The binder covered a largely hydrophobic surface made of several helices and the exposed edge of a β-sheet, with a few charged side chains along one rim. This surface belonged to a restriction endonuclease type IV Mrr domain-containing protein from a Candidatus Bathyarchaeota archaeon. All structures and binding outcomes here were computed, not measured.

Target sequence: MSEAFLKRAIKRYFEGLGFKVSLKRIRLGNSEIDGEATSQNGTKIALEIKSYNDDIVRGLGQLCEALAFGYDKAFLVTTIRKAKKIDQTTFKHYGWKLI

Starting binder sequence: MEEEADRLIRRLERLARQRDPDDGGSAASRRRERRRHRRVSRVYRRLYALYRRLERDGDARAALALGRRIFRVMTKALPKKMKVFDARQIERAS

The predicted pose of the binder on its target:
């Protein structure tokens, strides 16, 4: 599953919920994120997309920096295969689903 | 290196317990939470450096174990603000 596919899917998902989505990279100090979703009332969600080649642990740090820069929420978008490499039990504990 | 990782994990656990009870409901609460998030990021970067060193040294089991610990404590430190989206969940919505 390519990064381009994940980007299109997440954009469609958030736009369907009424968010404005920008998937142009955003610099946050010495870090960066893949994009953001902004609600009509101004809620800003940082988005980081990790495909099969990416380091999910690094992604968590990027999201933490986004929260420090003032984003309201920070979401990691990935695949089931990559998520399983970390800890499936941990994902279930925090309400994440596997199909 | 195991002792340093344990110390940094405990520091993240302390930061997770210091979450503001107002949860950003006031300007003062939001300032305190942003400061806490910056501290979390600083500790995380030290842990990530240790994780990368284990990977570089070829200790795949230790790297995986540390990565799991980092992930678990970070989700405690930043609850409700961090989420992982499953690709199947996104595909079905499209």
């Amino acid at each position: 599953m390519s990064e381009a596919f994940l980007k299109r899917a997440i954009k469609r998902y958030f736009e369907g919920l009424g968010f404005k989505v920008s998937l142009k990279r955003i610099r946050l100090g010495n870090s960066e994120i893949d994009g953001e979703a902004t609600s009509q009332n101004g809620t800003k969600i940082a988005l980081e997309i990790k495909s099969y080649n990416d380091d999910i642990v690094r992604g968590l740090g990027q999201l933490c920096e986004a929260l420090a820069f003032g984003y309201d929420k920070a979401f990691l978008v990935t695949t089931i295969r990559k998520a399983k490499k970390i800890d499936q039990t941990t994902f279930k504990h925090y309400g994440w689903k596997l199909i | 290196m195991e002792e340093e990782a344990d110390r940094l994990i405990r520091r993240l656990e302390r930061l997770a317990r210091q979450r503001d009870p107002d949860d950003g409901g006031s300007a003062a609460s939001r300032r305190r939470e942003r400061r806490r998030h910056r501290r979390v990021s600083r500790v995380y970067r030290r842990l990530y450096a240790l994780y990368r060193r284990l990977e570089r040294d070829g200790d795949a089991r230790a790297a995986l174990a540390l990565g799991r610990r980092i992930f678990r404590v970070m989700t405690k430190a930043l609850p409700k603000k961090m989420k992982v989206f499953d690709a199947r969940q996104i595909e079905r919505a499209s």

The 94-residue minibinder laid its second and third helices against the target, paired a short strand with the sheet edge, and ended in a fourth helix near the target's N-terminus. Each mutant was built on, and compared with, the best design so far, called the reference. Mutations always name binder residues.

The first mutant, p.His37Phe, replaced a second-helix histidine resting on target Leu67 and Ala68. It was predicted to be advantageous and became the reference. Phenylalanine kept the same partners, probably suiting this nonpolar patch better than a polar imidazole, and binder Arg34 and Met74 gained contacts with target Ala68 and Leu60, respectively.

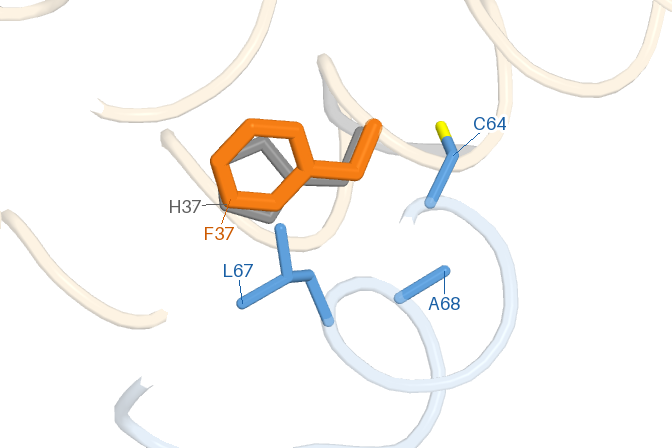
Binder p.His37Phe beside target Cys64, Leu67 and Ala68, with the old side chain gray, the new one orange and target residues blue. In every panel, a dashed line is a polar contact in that particular model; the discussion ignores those that don't recur across predictions.

In the binder's strand, p.Phe85Ser changed a ring nestled among target Ile10, Tyr13, Phe14, Phe75, Val77 and Ile99. The change was predicted to be damaging. Serine preserved the backbone hydrogen bonds to target Leu76 and Thr78 but, of the ring's partners, retained only Ile99. Strand pairing apparently could not make up for the lost hydrophobic burial.

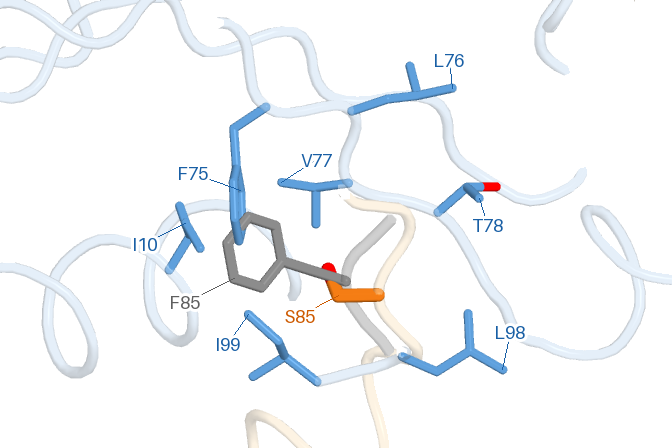
Binder p.Phe85Ser with target Ile10, Phe75, Val77 and Ile99.

Next came p.Tyr48Arg, at a second-helix tyrosine that hydrogen-bonded to target Asp55 and lay against Val57 and Arg58. This was predicted to be severely damaging, and the binder could no longer be placed with confidence. Arginine might have paired with the aspartate, but losing the ring and bringing a positive charge near target Arg58 plausibly cost more.

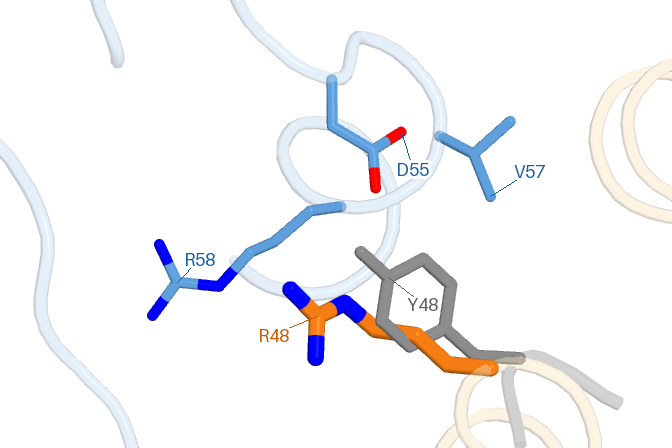
Binder p.Tyr48Arg with target Asp55, Val57 and Arg58.

The same helix carried p.Arg34Ala/p.Arg45Gln. Binder Arg34 had leaned on target Ala68 and Gly70, while Arg45 formed a salt bridge with target Glu65. Together the mutations were predicted to be damaging. The alanine only grazed the surface and the glutamine found no stable partner; the missing salt bridge was a reasonable suspect, though neither mutation was tested alone.

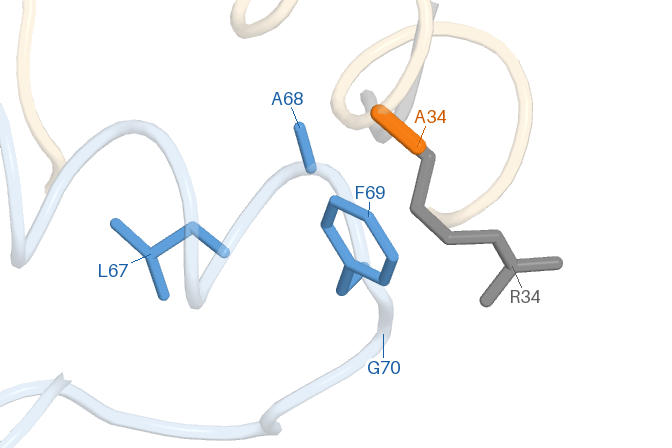
Binder p.Arg34Ala with target Leu67, Ala68 and Gly70.

In the fourth helix, p.Arg88Lys altered a residue touching target Met1 and lying near the like-charged target Arg81. The swap was predicted to be tolerated, and the reference stood. Lysine still reached Met1, suggesting that either long, basic side chain would serve.

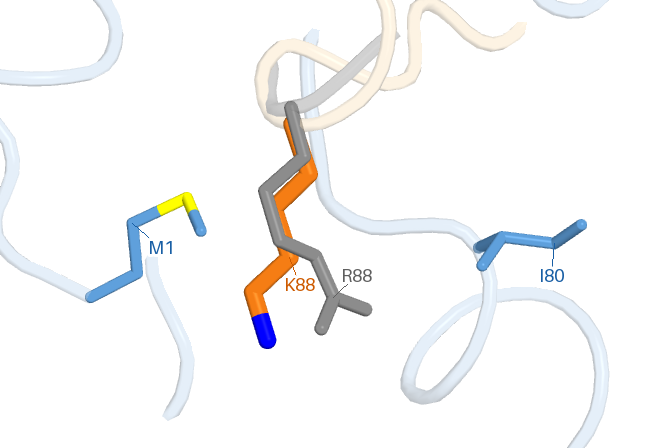
Binder p.Arg88Lys with target Met1 and Ile80.

The mutant p.Lys80Tyr/p.Ala93Leu changed a strand position and a fourth-helix position, neither in steady contact with the target. Predicted to be strongly advantageous, it became the reference. The tyrosine settled among target Leu60, Leu63, Ala74 and Leu76, and the leucine met target Ala9 and Arg12. The pose shifted, with binder Lys81 gaining a backbone hydrogen bond to target Leu76. Added hydrophobic burial probably helped, but the credit could not be divided between the mutations.

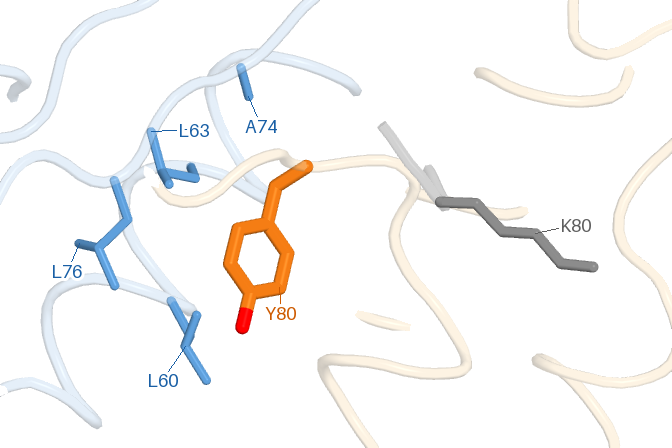
Binder p.Lys80Tyr with target Leu60, Leu63, Ala74 and Leu76, the old binder superposed on the new pose.

In this pose, p.Phe85Arg replaced a ring contacting target Leu6, Ala9, Ile10 and Val77, at a residue whose backbone paired with target Thr78 and Ile80. The prediction was that it would be highly damaging. Arginine merely brushed target Tyr13 and Lys97, and the backbone pairing there vanished, presumably because the hydrophobic pocket could not accommodate a charge.

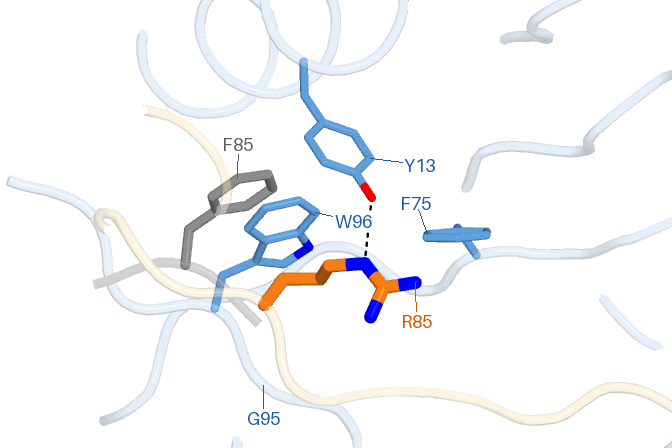
Binder p.Phe85Arg with target Tyr13, Phe75 and Trp96, the old binder superposed on the new pose.

With p.Leu78Gly/p.Phe85Tyr, the same ring changed alongside a loop leucine that covered target Cys64 and Leu67. This pair was predicted to be damaging. Tyrosine retained the backbone pairing and most of the pocket, missing target Ile10, whereas glycine made no lasting contact. The lost leucine, a looser loop or the added hydroxyl could each have contributed.

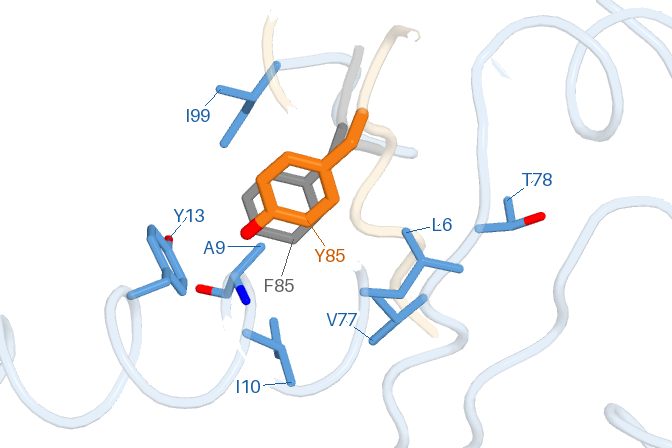
Binder p.Phe85Tyr with target Leu6, Ala9, Ile10 and Val77.

Back in the second helix, p.Phe37Pro/p.Tyr51Lys removed the rings lying on target Leu67 and Ala68 and on target Val57, respectively. The combination was predicted to be tolerated but was not carried forward. Proline, although usually awkward in a helix, kept the phenylalanine's partners, and lysine only skimmed target Asp55. Neither ring seemed indispensable, though opposing effects might have cancelled.

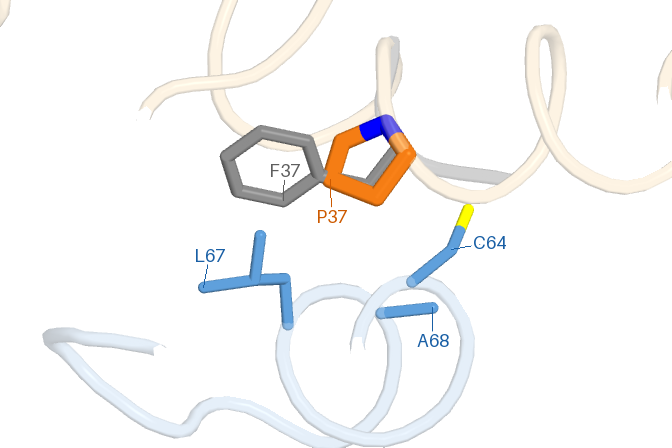
Binder p.Phe37Pro with target Cys64, Leu67 and Ala68.

The third-helix mutation p.Thr75Arg replaced a threonine set against target Tyr94. It was predicted to be damaging. Arginine left that tyrosine for glancing contacts with target Asp87 and Thr90, and binder Tyr80 lost target Leu63. A compact side chain probably fitted this spot better.

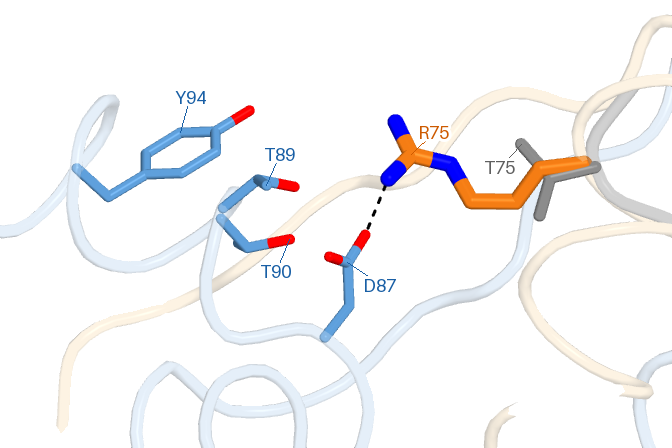
Binder p.Thr75Arg with target Asp87, Thr90 and Tyr94.

Within the strand, p.Tyr80Arg/p.Met82Phe changed the tyrosine lodged among target Leu60, Leu63, Ala74 and Leu76 and a methionine touching target Thr78 and Phe91. These mutations were predicted to be very damaging. Phenylalanine took over the target leucines, but arginine had no steady partner, and binder Lys81 lost its backbone bond to target Ala74. Like the original lysine, arginine seemed ill suited to this greasy site, although the phenylalanine may have shared the blame.

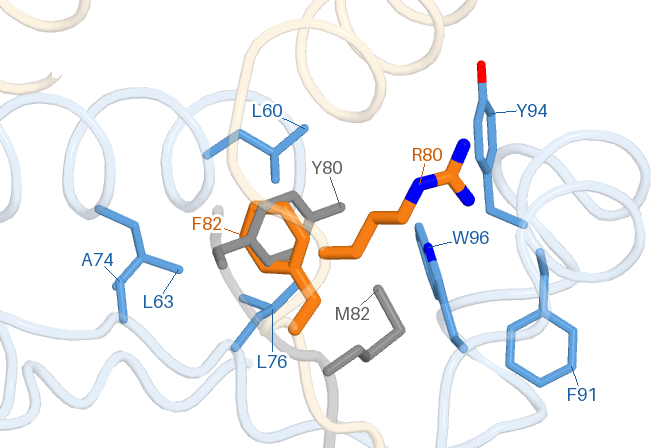
Binder p.Tyr80Arg/p.Met82Phe with target Leu60, Leu63, Ala74, Leu76 and Phe91.

A charge reversal, p.Arg68Glu, affected a third-helix residue only loosely touching target Lys85 and Asp87. It was predicted to be tolerated, leaving the reference unchanged. Glutamate rested on target Thr89 instead, so charge at this position appeared to matter little.

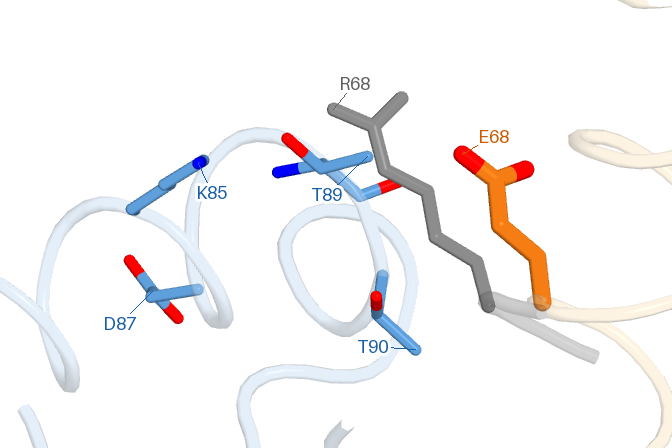
Binder p.Arg68Glu with target Lys85, Asp87 and Thr89.

Then p.Tyr51Phe removed the hydroxyl from the second-helix ring lying on target Val57. This was predicted to be damaging. The ring stayed on Val57, while elsewhere binder Leu78 lost target Leu67 and binder Tyr80 lost target Ala74 and Leu76. The local contacts did not explain the result, especially as lysine had been tolerated here in a double mutant.

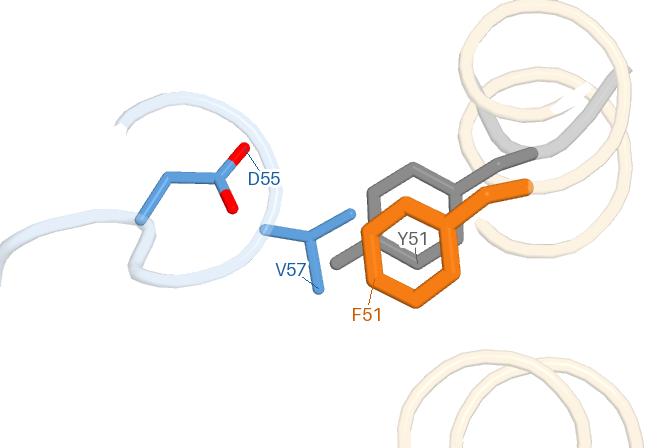
Binder p.Tyr51Phe with target Asp55 and Val57.

Further back along that helix, p.Ser41Ile replaced a serine hydrogen-bonded to target Glu65. The mutation was predicted to be severely damaging. Isoleucine pressed against target Cys64 and Glu65, the pose shifted, and binder Tyr80 lost target Leu60 and Leu63. A branched side chain probably crowded this close approach while offering the carboxylate no hydrogen bond.

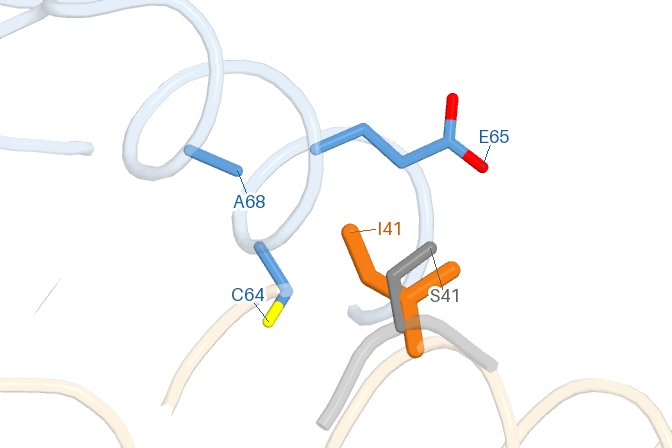
Binder p.Ser41Ile with target Cys64, Glu65 and Ala68.

The mutant p.Val40Ala/p.Tyr80Ile altered a second-helix valine touching target Cys64 and the strand tyrosine among target Leu60, Leu63, Ala74 and Leu76. It was predicted to be advantageous and took over as the reference. Alanine scarcely reached Cys64, while isoleucine met target Leu63 and Leu67. Binder Arg34 gained a hydrogen bond to the backbone of target Leu67, and binder Arg68 one to target Gln88. The smaller side chains may have let the binder seat better, though their effects were not separated.

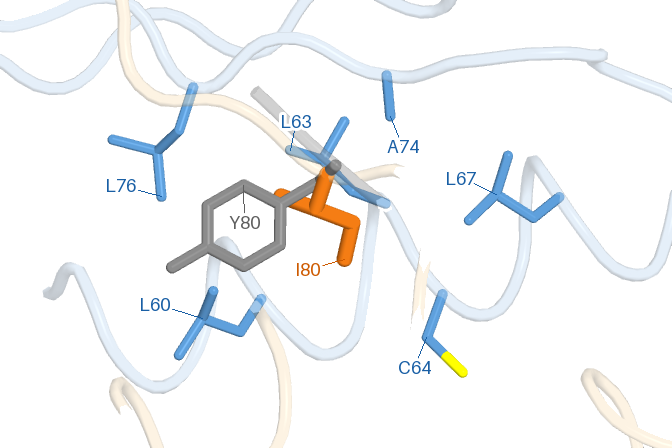
Binder p.Tyr80Ile with target Leu60, Leu63, Leu67 and Leu76.

Just before the strand, p.Pro79Asn replaced a proline that lay against target Leu67 and Lys73 and made a backbone hydrogen bond with target Ala74. The substitution was predicted to be damaging. Asparagine kept only faint contact with Ala74, and the newly gained hydrogen bonds of binder Arg34 and Arg68 disappeared, although Arg68 found the backbone of target Ile86. Proline's rigid, nonpolar ring had probably positioned the start of the strand.

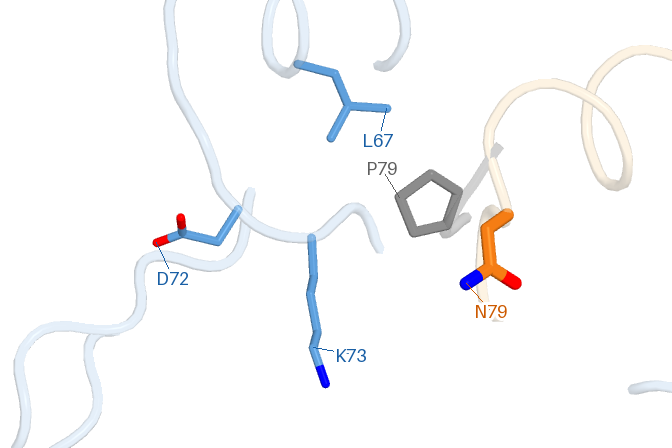
Binder p.Pro79Asn with target Leu67, Asp72 and Lys73.

The best design therefore carried p.His37Phe/p.Val40Ala/p.Lys80Ile/p.Ala93Leu. It was predicted to be strongly advantageous relative to the start, with a confidently modelled interface.

Final binder sequence: MEEEADRLIRRLERLARQRDPDDGGSAASRRRERRRFRRASRVYRRLYALYRRLERDGDARAALALGRRIFRVMTKALPIKMKVFDARQIERLS

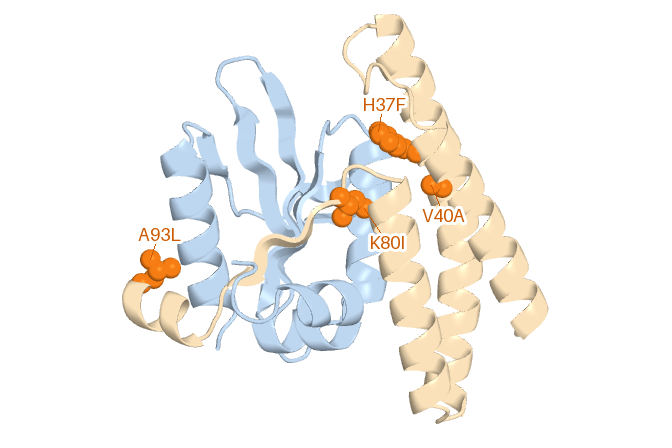
The final complex, with the target pale blue, the binder pale orange and side chains differing from the start as orange spheres.

Overall, the predictions favored a binder strand paired with the sheet edge from target Ala74 to Ile80 and anchored by nonpolar side chains. These were Phe85 against target Leu6, Ala9, Ile10 and Val77, a hydrophobic residue at binder position 80 near target Leu63, and Pro79 leading in. Binder Phe37 on target Leu67 and Ala68 extended the nonpolar cover, and Leu78 and Leu93 probably helped, though both were tested only in pairs. At the polar rim, the predictions favored binder Tyr48 at target Asp55 and a small hydrogen-bonding Ser41 at target Glu65, probably supported by the Arg45 salt bridge. Binder positions 68 and 88 allowed some latitude. The changes to avoid were arginine at binder positions 48, 75, 85 and probably 80, serine at 85, hydrophobic bulk at 41, asparagine at 79 and, for unclear reasons, phenylalanine at 51.